Student: The target is a NUDIX hydrolase from Alphaproteobacteria: MASQETFVAQSGIIPYRNKGKDLEVLLITSVGSSRWILPKGHIEDGMSPRESATKEALEEAGVNGTVSTKKIGDYTYSKKEKKNGPIYKVDIYAMHVNFELEIWPEEGERRRKWMPIQEAIKSVNEKGLRSVIRHFSELMGK

The starting binder is a nanobody, numbered sequentially along its chain: QVQLVESGGGLVQAGGSLRLSCAASGSDGIPYTEGWYRQAPGKQRELVAAIKSNGYIKYADSVKGRFTLSRDNAKNTVYLQMNSLKPEDTAVYYCNVISRMLYWGQGTQVTVSS

Tutor: Every structure and binding outcome here comes from prediction, and none has been measured.

Student: If the N96S variant were made, would it lose grip on the target?

Tutor: Yes, its predicted grip would loosen, so the starting design remains the baseline. The binder's N96, in CDR3, only grazes target L101. With serine, the nanobody has no reliable modelled placement. So faint a contact does not explain the loss, though asparagine may help support the loop.

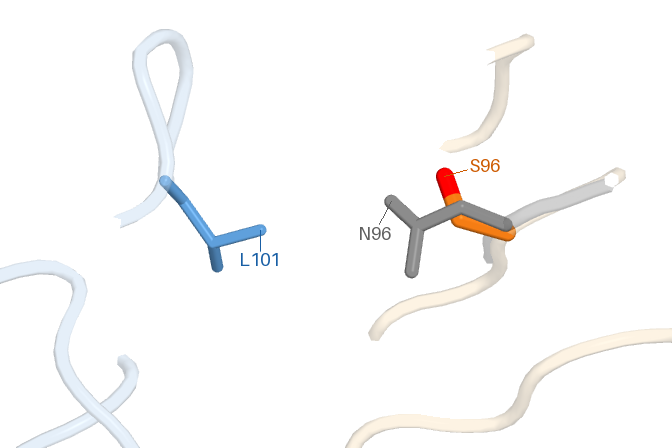
N96S beside target L101, with the old side chain gray, the new one orange and target residues blue. The close-ups each come from a single predicted structure, whose polar contacts are dashed; the text counts only contacts that most of the models share.

Student: Is N96D a gain-of-affinity replacement?

Tutor: No, it sharply reduces predicted affinity and is dropped. Again the complex is uncertain. Aspartate is about the size of asparagine, but it is charged and cannot donate hydrogen bonds from its side chain. With serine also faring poorly, the amide itself may matter.

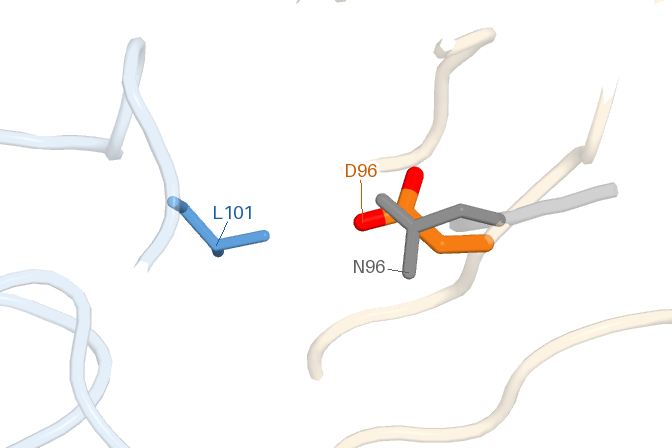
N96D beside target L101.

Student: Does L102F make this nanobody a better binder?

Tutor: No, a far worse one by prediction, so leucine stays. This CDR3 residue rests against target L58, N64 and L101, while phenylalanine yields no dependable arrangement. Both are hydrophobic, so perhaps the rigid ring suits the space less well than a branched chain.

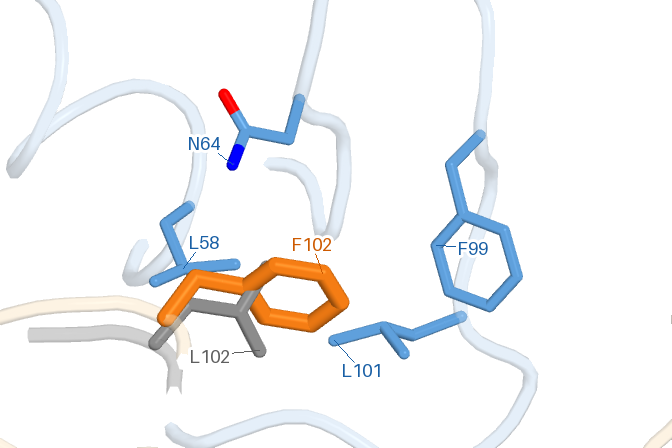
L102F with target L58, N64, F99 and L101.

Student: Would the Y56S variant lose grip?

Tutor: Yes, its modelled grip would loosen, and the baseline stands. The binder's Y56, in CDR2, just brushes target I103, and with serine the docking becomes uncertain. The ring might shelter that hydrophobic residue or steady CDR2, but the light contact alone cannot tell us.

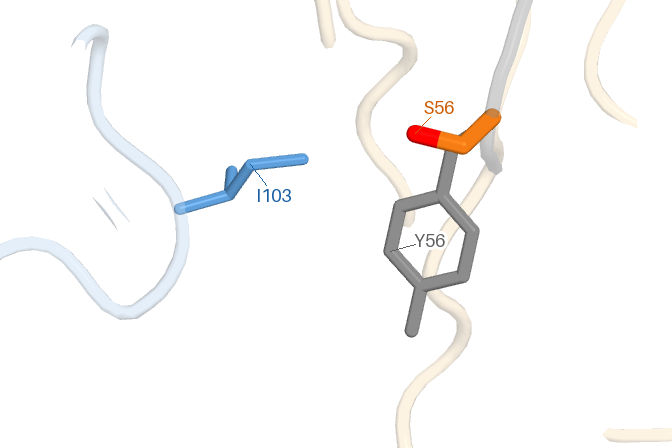
Y56S beside target I103.

Student: Is Y32K a gain-of-affinity replacement?

Tutor: Yes, predicted affinity improves, and this becomes the baseline. In CDR1, tyrosine lies against target P105. Lysine keeps that contact and adds a salt bridge to target E59. Its hydrocarbon stem can cover a proline while its charged tip reaches an acid, which plausibly explains the gain.

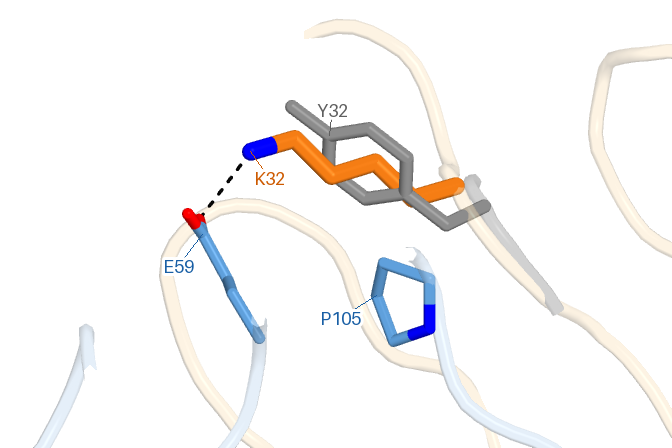
Y32K with target E59 and P105.

Student: Does I98V make it a better binder?

Tutor: Yes, the prediction says it does, and valine joins the baseline. Isoleucine at this CDR3 position touches target L58, L101 and P105. Valine keeps L58 and P105, while the binder's L102 picks up contact with target L101. Trimming a carbon may let neighbouring hydrophobic groups settle together more comfortably.

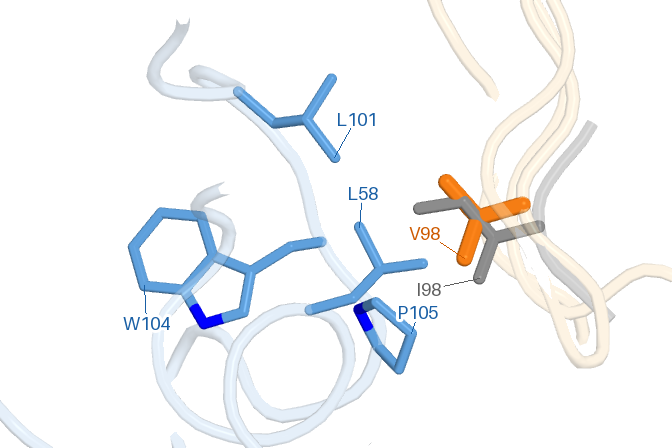
I98V with target L58, L101, W104 and P105.

Student: Would L102N cost it grip?

Tutor: Yes, its computed grip would loosen, so we keep leucine. Of target L58, N64 and L101, asparagine retains only L58. The backbone hydrogen bond between binder L47 and target E102 also disappears. Taken with phenylalanine, this suggests that the site wants both leucine's shape and its nonpolar surface.

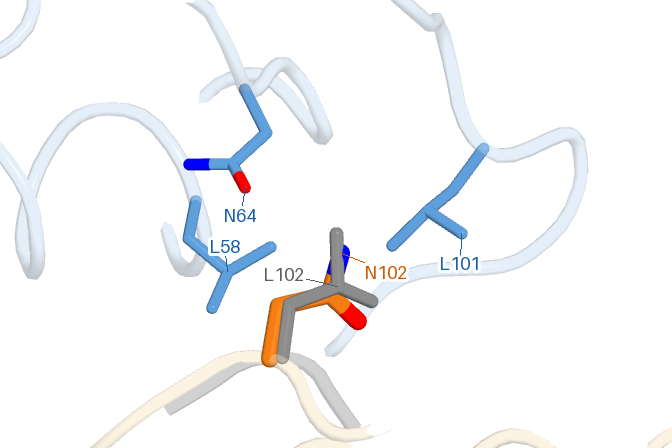
L102N with target L58, N64 and L101.

Student: Is T33L/R100P/M101F a gain-of-affinity combination?

Tutor: No, predicted affinity falls steeply, and it is set aside. The nanobody docks differently. In CDR1, T33 lies against target W104 and P105, whereas L33 finds no lasting partner. In CDR3, proline exchanges R100's salt bridge to target E44 for contact with target E51. Binder M101 skims target L58, and F101 only skims target R50. This variant cannot assign blame to any one replacement.

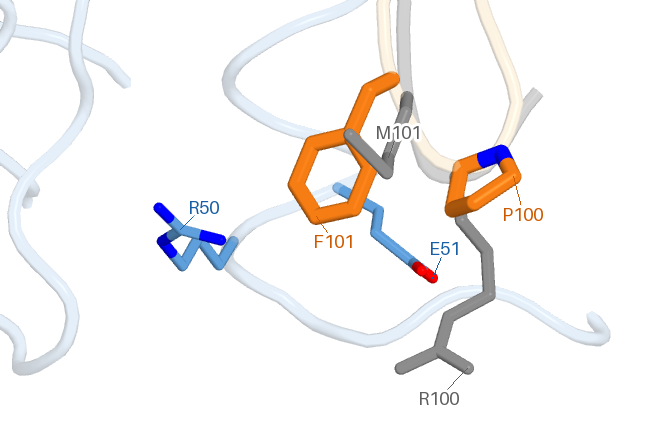
R100P/M101F with target R50 and E51, the old binder superimposed on the new pose.

Student: Does E34M/R100P/M101F make it a better binder?

Tutor: Yes, it is predicted to, and all three enter the baseline. Binder position 34, in CDR1, has no consistent target contact before or after. P100 gives up the bridge to target E44 and lies against target K55. F101 goes from methionine's glancing contact with L58 to resting on target M47, E51 and K55. An aromatic ring can cover the hydrocarbon parts of charged side chains, and proline may stiffen the loop, but the credit belongs to the set.

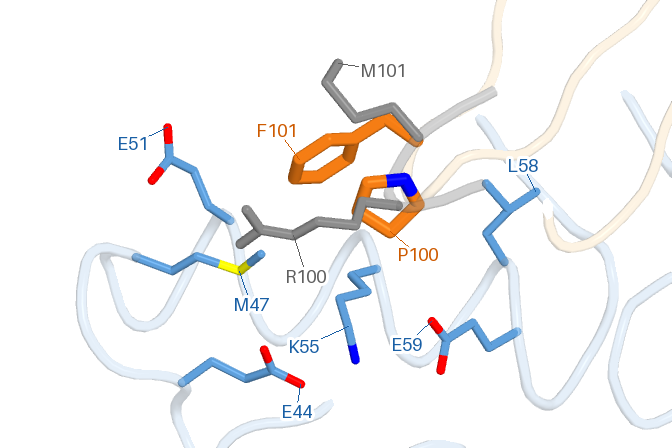
R100P/M101F with target E44, M47, E51, K55, L58 and E59.

Student: If the P31I variant were made, would it lose grip?

Tutor: No, its predicted grip stays about the same, and the baseline keeps proline. Neither side chain at this CDR1 position engages the target steadily, so the added hydrophobic surface presumably has nothing to work on.

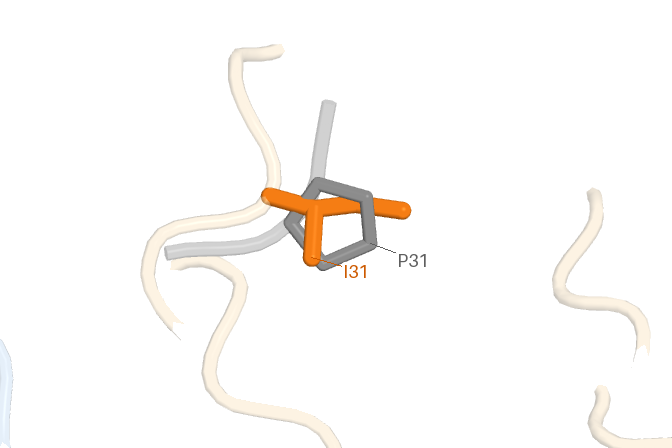
P31I, with no target residue near enough to draw.

Student: Is I30R a gain-of-affinity replacement?

Tutor: No, it reduces modelled affinity and is not kept. Neither residue at this CDR1 position holds a target contact, yet others shift. Binder K52 gains a salt bridge to target E107 but loses its hydrogen bond to the backbone of target P105. Binder K32 leaves P105, and the bond from binder L47 to target E102 goes. The effect seems indirect, perhaps through the shape of CDR1.

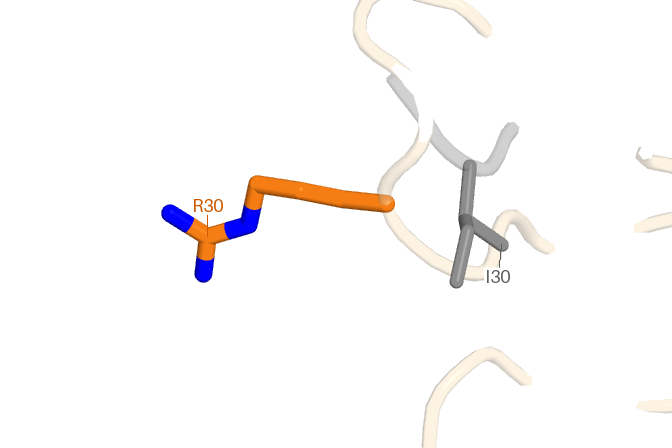
I30R, with no target residue close enough to show.

Student: Does Y56P make it a better binder?

Tutor: No, a worse one in the prediction, so tyrosine stays. By now Y56 sits against target I103, and proline loses that contact. Binder L47 and K58 also lose their hydrogen bonds to target E102. As with serine, removing the ring may weaken the hold on this target loop, and proline could distort CDR2 as well.

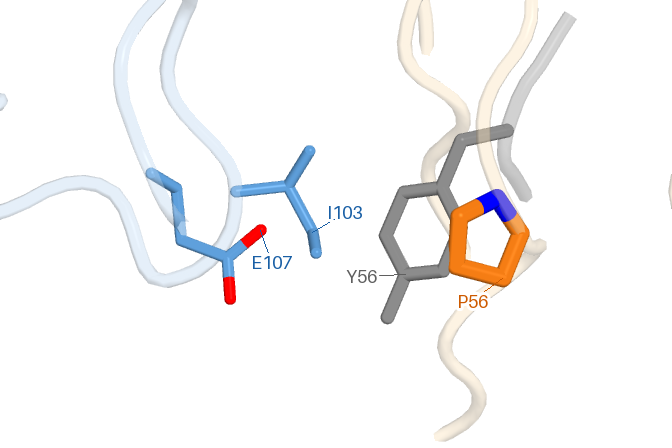
Y56P with target I103 and E107.

Student: Would T33L by itself loosen the grip?

Tutor: No, its predicted grip would tighten, giving a new baseline. Threonine contacts target W104 and P105, while leucine turns to target I103, a natural hydrophobic partner. Binder F101 gains target T54, although binder L102 loses target L101.

Student: How does that square with T33L/R100P/M101F?

Tutor: The two designs differ only in E34M. In this setting, then, methionine is much preferred to glutamate, even without a steady target contact. Removing a charge near the binding face may help the nanobody stay seated.

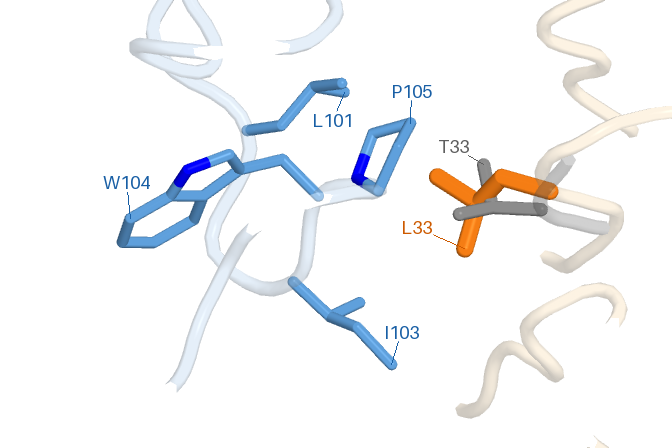
T33L with target L101, I103, W104 and P105.

Student: Is M34R a gain-of-affinity replacement?

Tutor: No, computed affinity drops greatly, and methionine stays. Where methionine has no regular partner, arginine forms salt bridges with target E44 and E59 and leans on target K55. But it does so with the nanobody in a different pose, which probably costs more than the bridges supply. Either charge now looks unwelcome here.

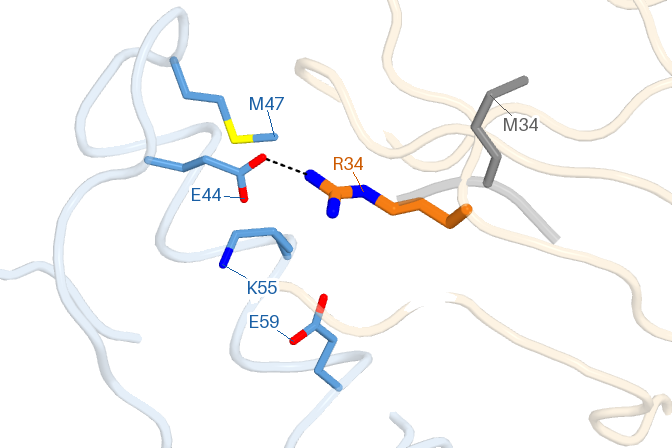
M34R with target E44, M47, K55 and E59, the old binder overlaid on the new pose.

Student: Does D28I make it a better binder?

Tutor: No, it is predicted to be much the same, and the baseline is unchanged. This CDR1 position makes no sustained target contact with either residue, which may be why swapping an acid for a hydrophobic group matters so little.

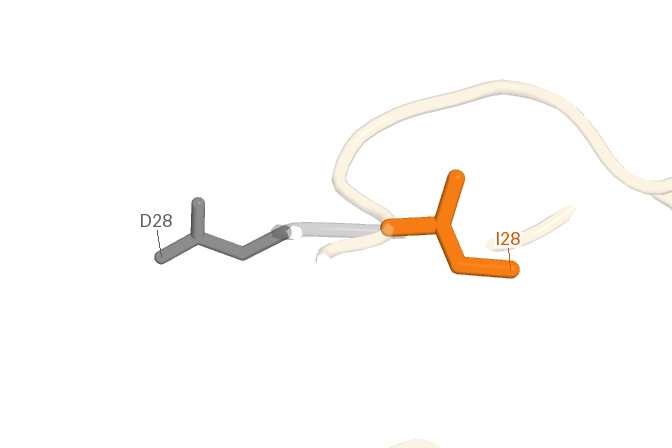
D28I, with no target residue within drawing range.

Student: If the P31I/L33I/M34R variant were made, would it lose grip?

Tutor: Yes, its modelled grip would loosen greatly, so none of these is kept. Binder I31 remains without a partner, and I33 loses leucine's contact with target I103. R34 again bridges to target E44 and E59 in an altered pose. Arginine is the likely cause, since it does similar harm alone and P31I alone is neutral. L33I cannot be judged separately.

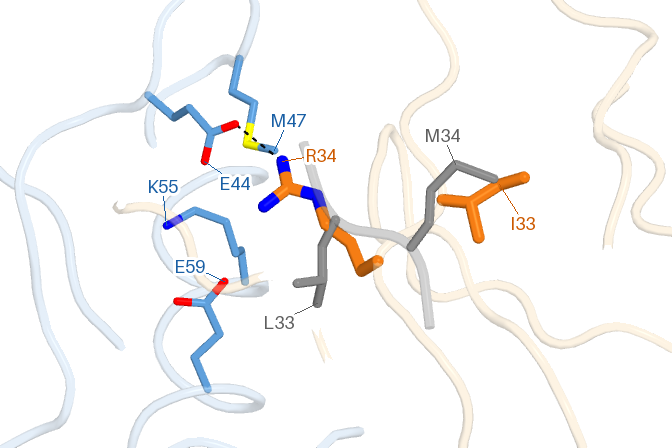
L33I/M34R with target E44, M47, K55 and E59, the old binder superimposed on the new pose.

Student: Is K52Y/N96P/P100S a gain-of-affinity combination?

Tutor: No, it cuts predicted affinity severely, and the baseline holds. In CDR2, K52 touches target I103 and P105 and donates hydrogen bonds to the backbone at P105 and E107. Tyrosine keeps only the I103 contact and a hydrogen bond to E107. In CDR3, P96 loses the faint touch on target L101, and S100 keeps target K55 but loses M47.

Elsewhere, binder L33 gains target W104 and P105, and binder R45 gains target F99. However, binder Y56 leaves target I103, binder F101 leaves target T54, and binder K58 loses its bond to the target E102 backbone. Both loops seem disturbed, and no single replacement can take the blame.

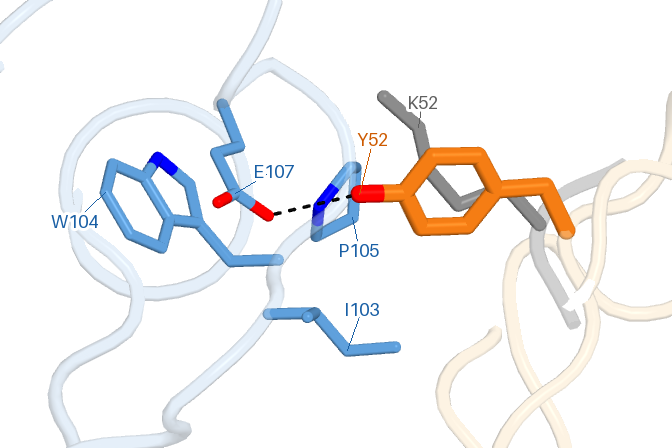
K52Y with target I103, W104, P105 and E107.

Student: Does N54S make it a better binder?

Tutor: No, the prediction is about level, so asparagine stays. Neither small polar residue at this CDR2 position holds on to the target. Binder K52 adds a hydrogen bond to the backbone of target W104, without an evident benefit.

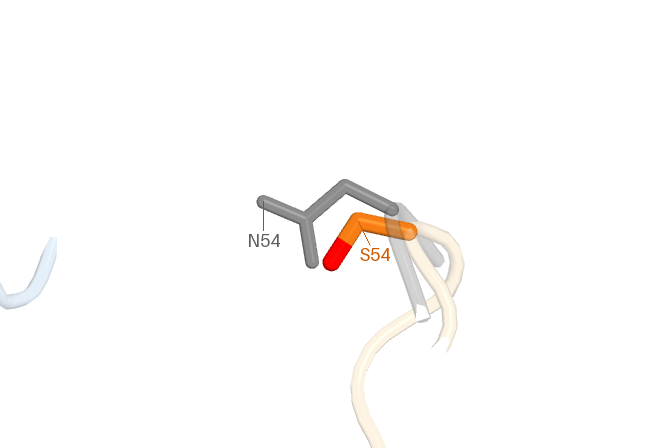
N54S, with no target residue near enough to show.

Student: Which design comes out best overall?

Tutor: The one carrying Y32K/T33L/E34M/I98V/R100P/M101F, which is predicted to bind far better than the start and has a confidently modelled interface: QVQLVESGGGLVQAGGSLRLSCAASGSDGIPKLMGWYRQAPGKQRELVAAIKSNGYIKYADSVKGRFTLSRDNAKNTVYLQMNSLKPEDTAVYYCNVVSPFLYWGQGTQVTVSS

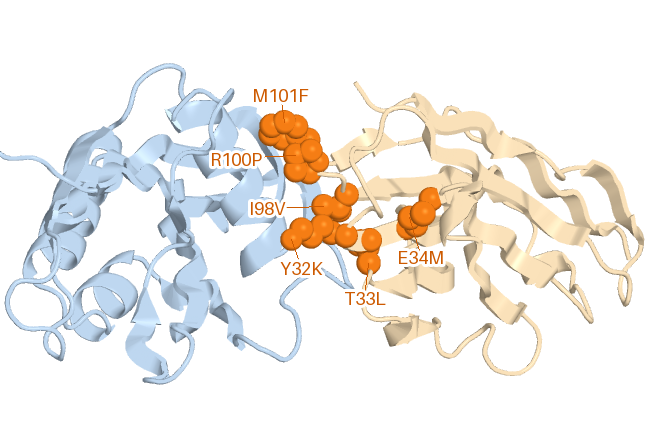
The whole final complex, with the target pale blue, the binder pale orange and the side chains that differ from the start as orange spheres.

Student: What does this target want from a binder?

Tutor: The predictions favor nonpolar cover over two regions, secured by backbone hydrogen bonds. On the target's loop, I103 gathers binder L33, L47, A50, Y56, K58 and the stem of K52. Binder Y37, L47 and K58 hydrogen-bond with target E102, K52 bonds to the backbone at target P105 and E107, and K58 forms a salt bridge with E107. Binder K32 covers P105, though its bridge to target E59 is absent from the final model. The framework aromatics Y37 and W104 cover target F99.

On the target's helical surface, the predictions favor compact valine at binder position 98 and leucine at 102, both against target L58. Proline at 100 and phenylalanine at 101, adopted together, cover target M47 and K55, with the ring extending to E51 and T54.

Away from the main contacts, they favor keeping binder N96, I30 and an uncharged M34, while the changes tried at 28, 31 and 54 matter little. They disfavor removing the ring at 56, putting phenylalanine or asparagine at 102, and adding salt bridges that come at the price of a different pose.